User: The target is an arsenate reductase of the glutaredoxin family: MTVLAKHKRQLLFIYSCESSFSKEMLAYASAVDKKLQIINICKEKISDTIWLEIAGMLNVTLGELFSPKHSNAEDVGDVTSFDETDWLKLINSKPSLLQVPIVVNADKALRIKEKTDMMNVLDN

The starting design is a 67-residue minibinder: DEEEEEVSSDVRKEAFRLAFDFFDEFGKDGDEESIERFLARYPDKSPKVLRRAREIIRRIIRRFRQQ

How does it sit on the target?

Advisor: All structures and binding effects here are computed predictions, with no experimental measurements behind them. The binder engages through its second and fourth helices. On helix 2, Phe16, Phe20 and Phe23 cover a largely hydrophobic target patch that includes Tyr28, Ala31, Val32, Met119 and Leu122. At its edges, binder Arg12 and Asp24 form salt bridges with target Asp33 and Lys115, respectively.

Helix 4 lays Arg59, Ile60, Arg63 and Phe64 along the target helix bearing Ala27, Tyr28 and Ala31. Beyond it, binder Gln67 hydrogen-bonds to the backbone of target Lys23.

User: What does E5Y/F16L do to this binder?

Advisor: Predicted binding is essentially unchanged, so the starting design remains the current lead. Neither residue at position 5 steadily contacts the target. Leu16 keeps the phenylalanine's contacts with target Met119 and Leu122 but gives up Ala31 and Val32, a loss that seems tolerable here.

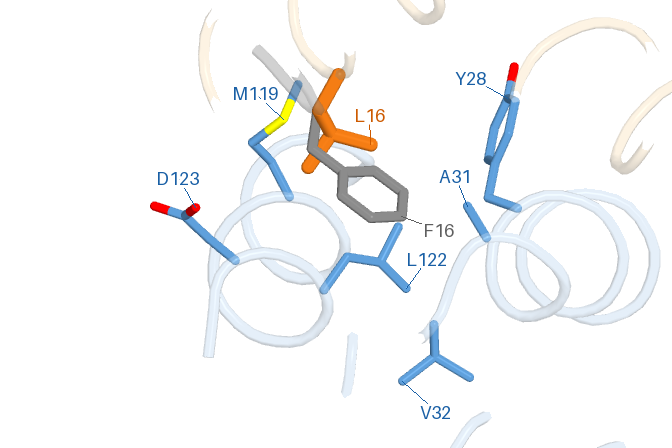
F16L near target Ala31, Val32, Met119 and Leu122, with the old side chain gray, the new one orange and target residues blue. Throughout, dashed lines are the polar contacts of just the one model drawn; the text counts only contacts that most of the models share.

User: And E5Y/K13L/F23I?

Advisor: The predicted effect is strongly negative. Binder Lys13 originally grazes target Met119 and Asp123, and Phe23 rests against target Tyr28. The mutant cannot be placed reliably, so its contacts are unknown. Losing an aromatic partner for the tyrosine or a positive charge near the aspartate could each matter.

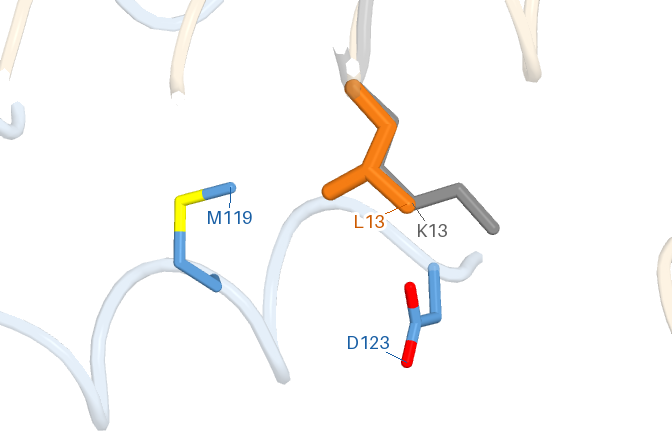
K13L beside target Met119 and Asp123.

User: How does R17L/F20M/I60T fare?

Advisor: It is predicted to diminish binding sharply. In the current lead, Arg17 meets target Met119, Phe20 lies among Tyr28, Lys115, Met118 and Met119, and Ile60 covers Ala27, Tyr28 and Ala31. No dependable arrangement emerges for the mutant. Removing a central ring while adding a polar threonine plausibly weakens the hydrophobic face of both helices.

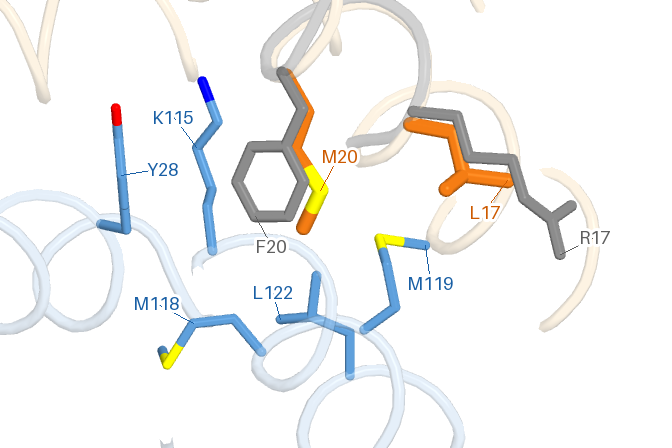
F20M and R17L laid onto the earlier design's pose, near target Tyr28, Lys115 and Met119.

User: What about R52K/R63P?

Advisor: This design has a large negative predicted effect. Binder Arg52 has no persistent partner beforehand, while Arg63 lies along target Leu26, Ala27 and Ser30. The new binding geometry is uncertain, but proline lacks the backbone hydrogen-bond donor a helix uses and may distort helix 4.

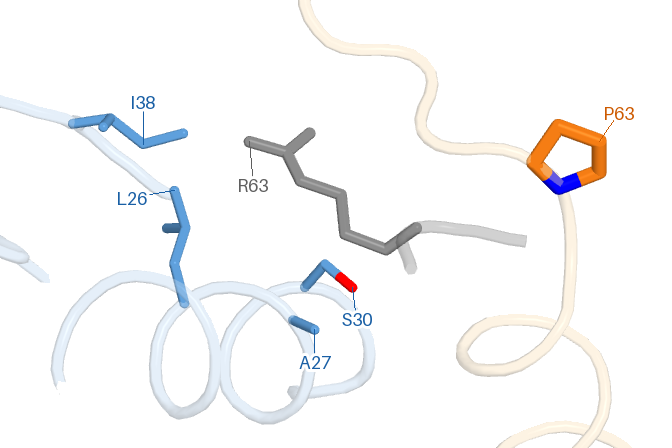
R63P superimposed on the earlier design's pose, beside target Leu26, Ala27 and Ser30.

User: What happens with D1W/E5Y/R52N?

Advisor: The predicted effect is neutral, and the mutations are not kept. None of these positions holds a steady target contact before or after, so the added rings apparently have nothing to grip. Binder Arg12 gains a hydrogen bond to the backbone of target Ala31, without evident benefit.

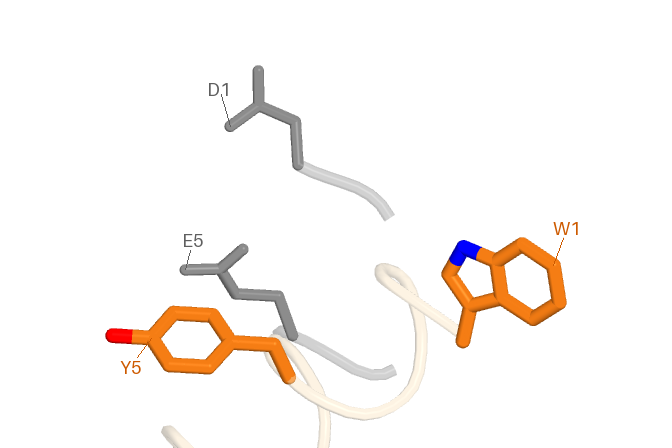
D1W and E5Y, with the old binder laid onto the new pose and no target residue near enough to draw.

User: And S9L?

Advisor: S9L is predicted to boost binding, and this design becomes the current lead. Binder Ser9 only brushes target Asp123, whereas leucine settles against target Leu122. The gain belongs to this mutation alone, and probably comes from extending the hydrophobic face of helix 2.

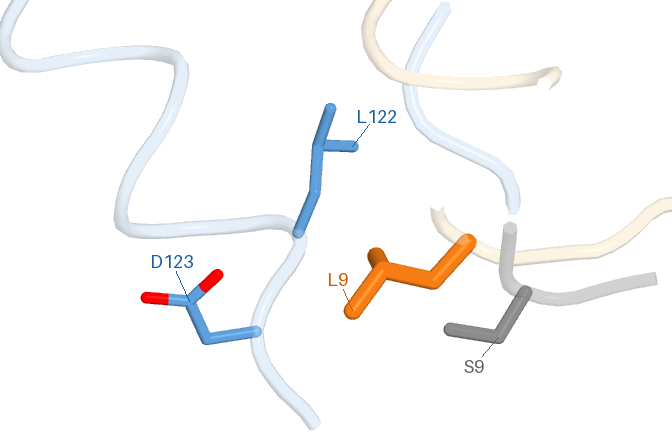
S9L next to target Leu122 and Asp123.

User: What does L9A/F23I/R52K do?

Advisor: Its predicted effect is strongly negative. Ala9 loses the leucine's contact with target Leu122. Binder Ile23 still touches target Tyr28, and Lys52 preserves the salt bridge that Arg52 makes with target Asp33 in the current lead. Shortening residue 9 likely hurts, and isoleucine may be a poor substitute for a ring despite staying in contact.

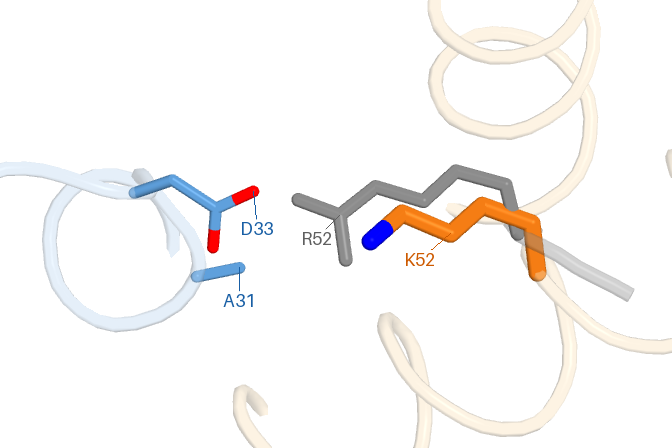
R52K near target Ala31 and Asp33.

User: How about L9F/F16L/F64E?

Advisor: These mutations are predicted to diminish binding. Phe9 only skims target Leu122, and Leu16 trades target Ala31 and Val32 for Tyr28. Where Phe64 covers target Glu24, Ala27 and Tyr28, glutamate scarcely reaches Ala27 and may be repelled by Glu24. Binder Arg59 gains a backbone hydrogen bond, but Gln67 loses its own and Arg52 loses its salt bridge. Since F16L was tolerated earlier, the other mutations are likelier causes.

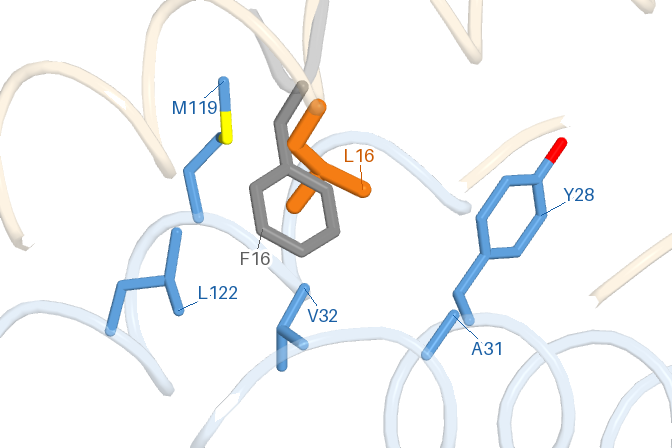
F16L among target Tyr28, Ala31, Val32, Met119 and Leu122.

User: What does R17L do by itself?

Advisor: It leaves predicted binding about level, and the current lead keeps Arg17. Both side chains lean on target Met119, suggesting that this contact needs only a hydrocarbon surface. R17L alone is therefore unlikely to explain the outcome of R17L/F20M/I60T.

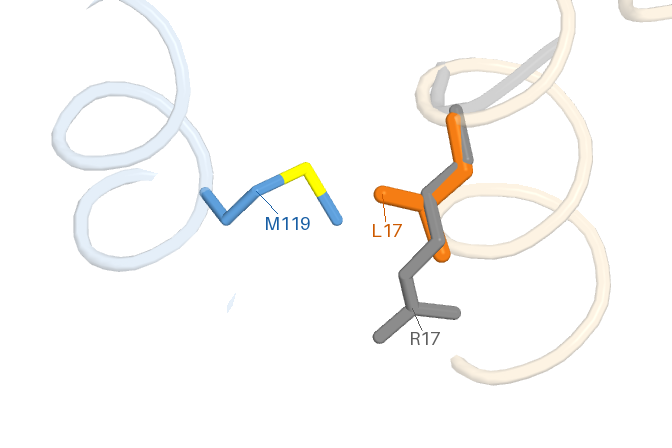
R17L beside target Met119.

User: And R59K/I60V?

Advisor: The predicted effect is positive, so both join Leu9 in the current lead. Lys59 keeps target Ala31 but drops the arginine's contact with Ser30 and salt bridge to Asp33. Val60 retains target Ala27 and Tyr28 while releasing Ala31, whose backbone now accepts a hydrogen bond from binder Arg52. Smaller side chains may let helix 4 seat more comfortably, though the contacts alone don't establish why.

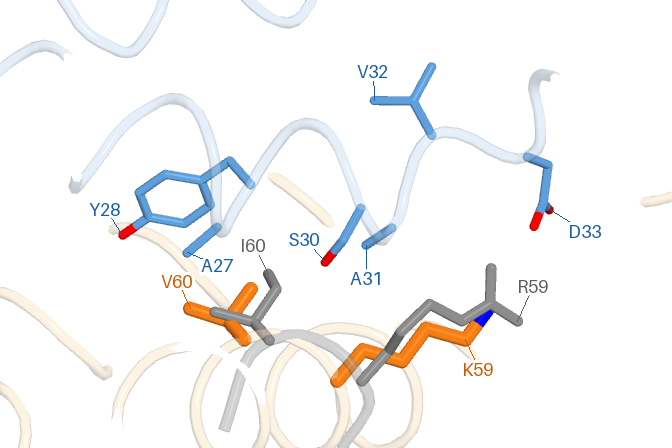
I60V and R59K facing target Ala27, Tyr28, Ala31 and Asp33.

User: What about V60Y?

Advisor: It is predicted to diminish binding greatly. Binder Val60 fits against target Ala27 and Tyr28, while the tyrosine design has no trustworthy docked position. A bulky ring probably cannot fit where the helices approach so closely.

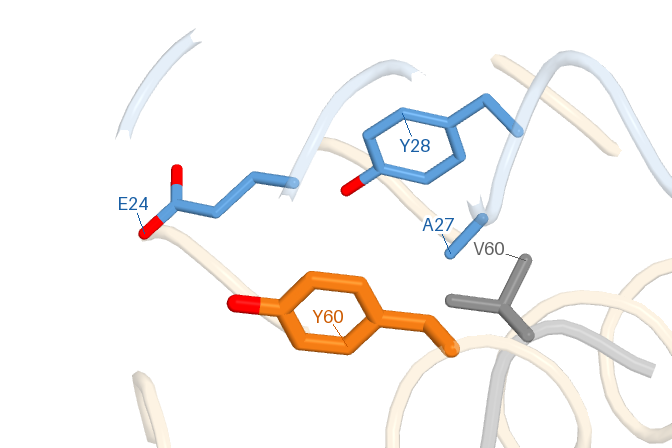
V60Y near target Glu24, Ala27 and Tyr28.

User: How does F16M/A19L/F20W compare?

Advisor: Here the predicted effect is negative. Met16 loses target Tyr28 and Val32 while picking up Met119, and Trp20 exchanges target Met119 for Met118. Leu19 meets target Tyr28 more fully than alanine does, but binder Lys59 leaves Ala31. Extra bulk may shift an already snug interface, with no single mutation clearly responsible.

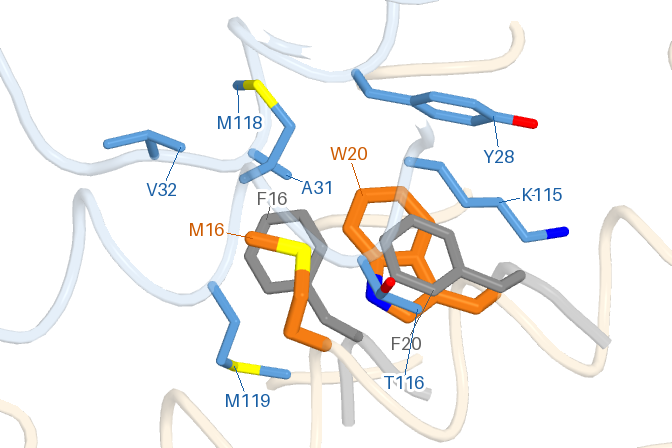
F20W and F16M among target Tyr28, Val32, Met118 and Met119.

User: And K13W/R63H?

Advisor: The pair is predicted to diminish binding substantially. Trp13 stays on target Met119 but forfeits the lysine's salt bridge with Asp123. His63 touches target Leu26 and Ala27, where arginine touches Ala27 and Ser30. Lost charge pairing or awkwardly fitting rings might contribute, but these modest changes don't fully explain so large a drop.

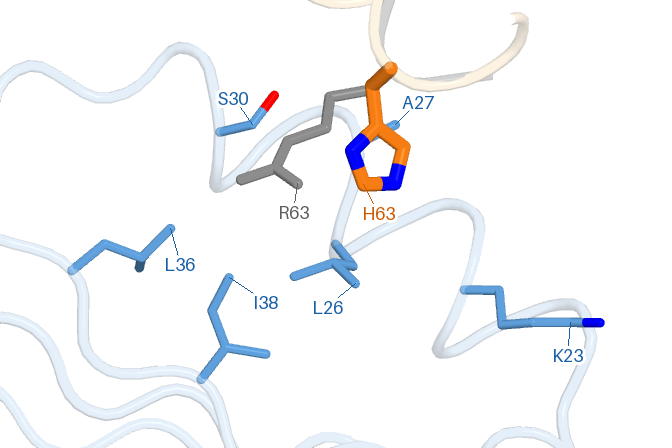
R63H beside target Leu26, Ala27 and Ser30.

User: What comes of D1N/R17L/R63A?

Advisor: This design is predicted to boost binding and becomes the current lead. Position 1 stays out of contact, Leu17 takes over arginine's place on target Met119, and Ala63 keeps target Ala27 while letting go of Ser30. Binder Arg12 gains a hydrogen bond to the backbone of target Leu122. With R17L neutral alone, trimming residue 63 is a plausible cause, though it is not isolated.

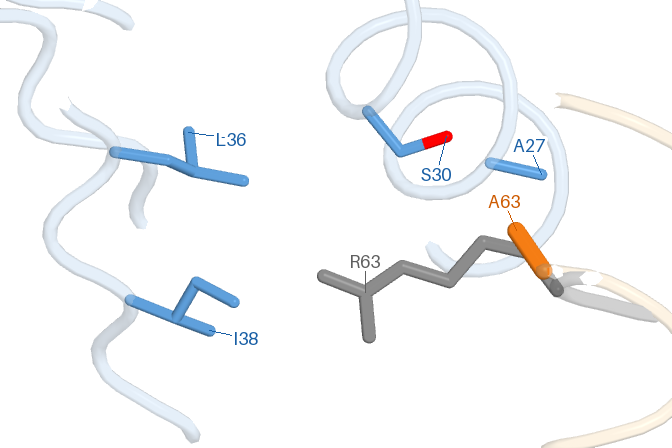
R63A opposite target Ala27 and Ser30.

User: What about R12K/I56V/I61R?

Advisor: The predicted effect is positive, and all three carry into the current lead. Lys12 preserves the backbone hydrogen bond to target Leu122 and also nestles against that residue. Val56 touches target Ala31 as isoleucine does, and position 61 has no lasting contact either way. Binder Phe16 gains target Tyr28 and Phe20 gains Thr116, while Lys13 loses its bridge to Asp123. Closer packing may outweigh that loss.

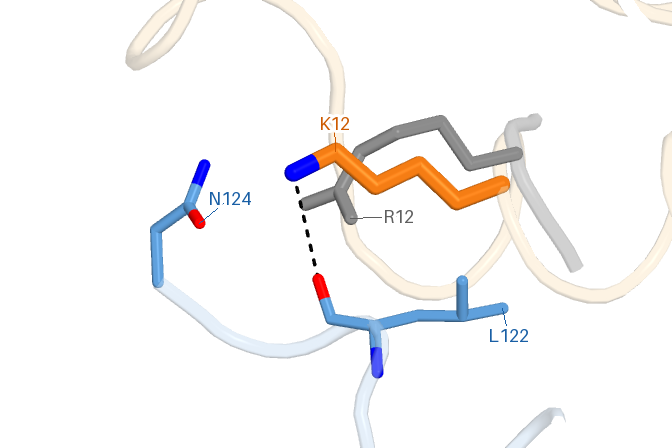
R12K near target Leu122 and Asn124.

User: How does F23A/D24N/V56A do?

Advisor: It has a strongly negative predicted effect. Ala23 still reaches target Tyr28, though with far less surface than a ring offers. Asn24 reduces the salt bridge with target Lys115 to a hydrogen bond, and Ala56 hardly reaches target Ala31. Binder Lys13 regains its bridge, but Lys12 loses its packing against target Leu122, and Phe20 leaves Thr116 and Met119. The interface seems to loosen broadly.

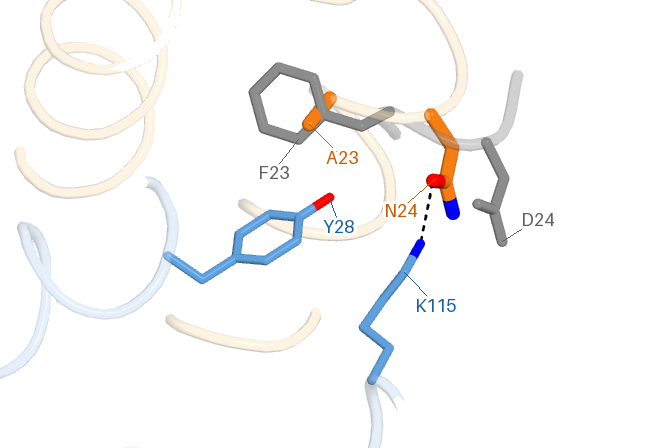
D24N and F23A beside target Tyr28 and Lys115.

User: And K12R/K13E/F23R?

Advisor: Binding is predicted to diminish. Arg12 keeps the hydrogen bond to target Leu122 without the lysine's packing. Glu13 still meets target Met119 but brings negative charge near Asp123. Arg23 abandons target Tyr28 for a salt bridge with Glu24, which apparently cannot offset the combined losses.

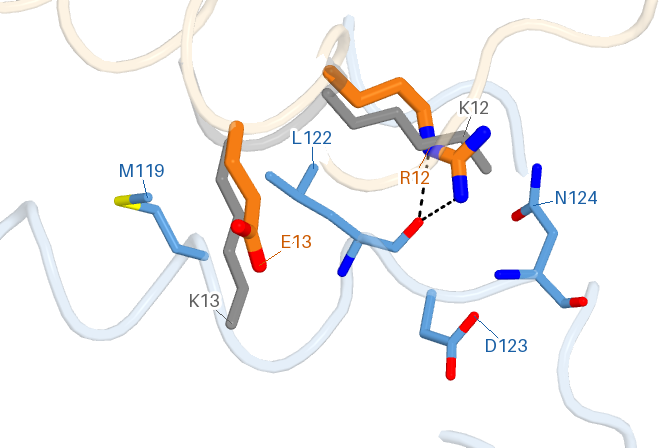
K12R and K13E near target Met119, Leu122 and Asp123.

User: What does K12L/K13A/Q67D do?

Advisor: Its predicted effect is negative. Leu12 touches target Leu122, but its side chain cannot make the lysine's hydrogen bond. Ala13 only grazes target Met119 and Leu122, and Asp67 loses both the glutamine's packing and its backbone hydrogen bond at target Lys23. Hydrogen-bond donors may help secure both ends of the interface.

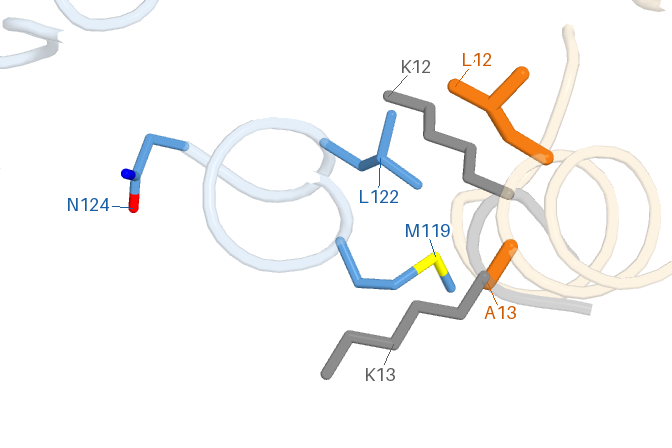
K12L and K13A beside target Met119 and Leu122.

User: How about F16M/V60I/A63D?

Advisor: The combination is predicted to diminish binding. Met16 holds target Met119 and Leu122 but loses Tyr28, Ala31 and Val32. Ile60 adds target Ala31 and Asp63 adds Ser30. Binder Arg52 gains a salt bridge to target Asp33, while Lys12 stops packing against Leu122. Losing the ring and enlarging residues on helix 4 may cost more than the new contacts return.

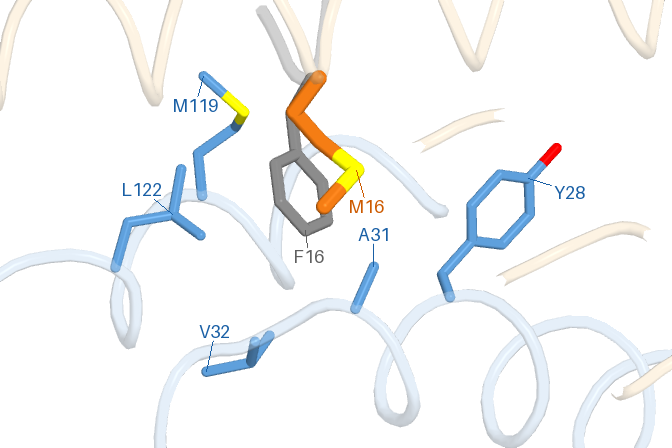
F16M among target Tyr28, Ala31, Val32, Met119 and Leu122.

User: Which design comes out best overall?

Advisor: The design formed by R12K/I56V/I61R is still the current lead: NEEEEEVSLDVKKEAFLLAFDFFDEFGKDGDEESIERFLARYPDKSPKVLRRAREVIRKVRRAFRQQ

Relative to the start, it carries D1N/S9L/R12K/R17L/I56V/R59K/I60V/I61R/R63A. Their combined predicted effect is strongly positive, and the interface is modelled with confidence.

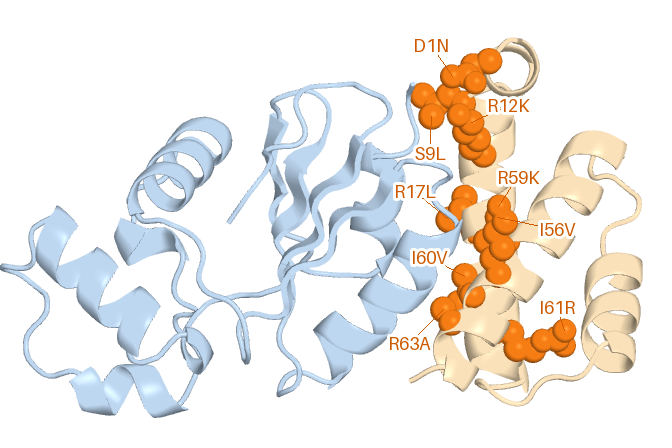
The whole final complex, with the target pale blue, the binder pale orange and side chains that differ from the start as orange spheres.

User: What does this target want from a binder?

Advisor: The predictions favor an aromatic center on helix 2, with Phe16, Phe20 and Phe23 covering the target patch around Tyr28 and Met119. Every design replacing Phe20 or Phe23 fares worse, though always alongside other mutations, while position 16 can tolerate leucine. Binder Leu9 extends this face to target Leu122 and is the clearest individual gain. Position 17 accepts leucine or arginine.

On helix 4, they favor compact side chains opposite target Ala27 and Ala31: Val56, Val60 and Ala63, accompanied by Lys59 and Phe64. Around the rim, they favor binder Lys12 and Gln67 as donors to the target backbone, Lys13 against target Met119, and Asp24 paired with target Lys115. Most of these preferences are inferred from grouped mutations.

The predictions argue against tyrosine at binder position 60 and, less directly, against proline in helix 4, alanine at 56, and acidic residues at 13, 63, 64 or 67. Aromatic residues added away from the interface bring no predicted gain, and a close hydrophobic fit appears to matter more than an extra salt bridge.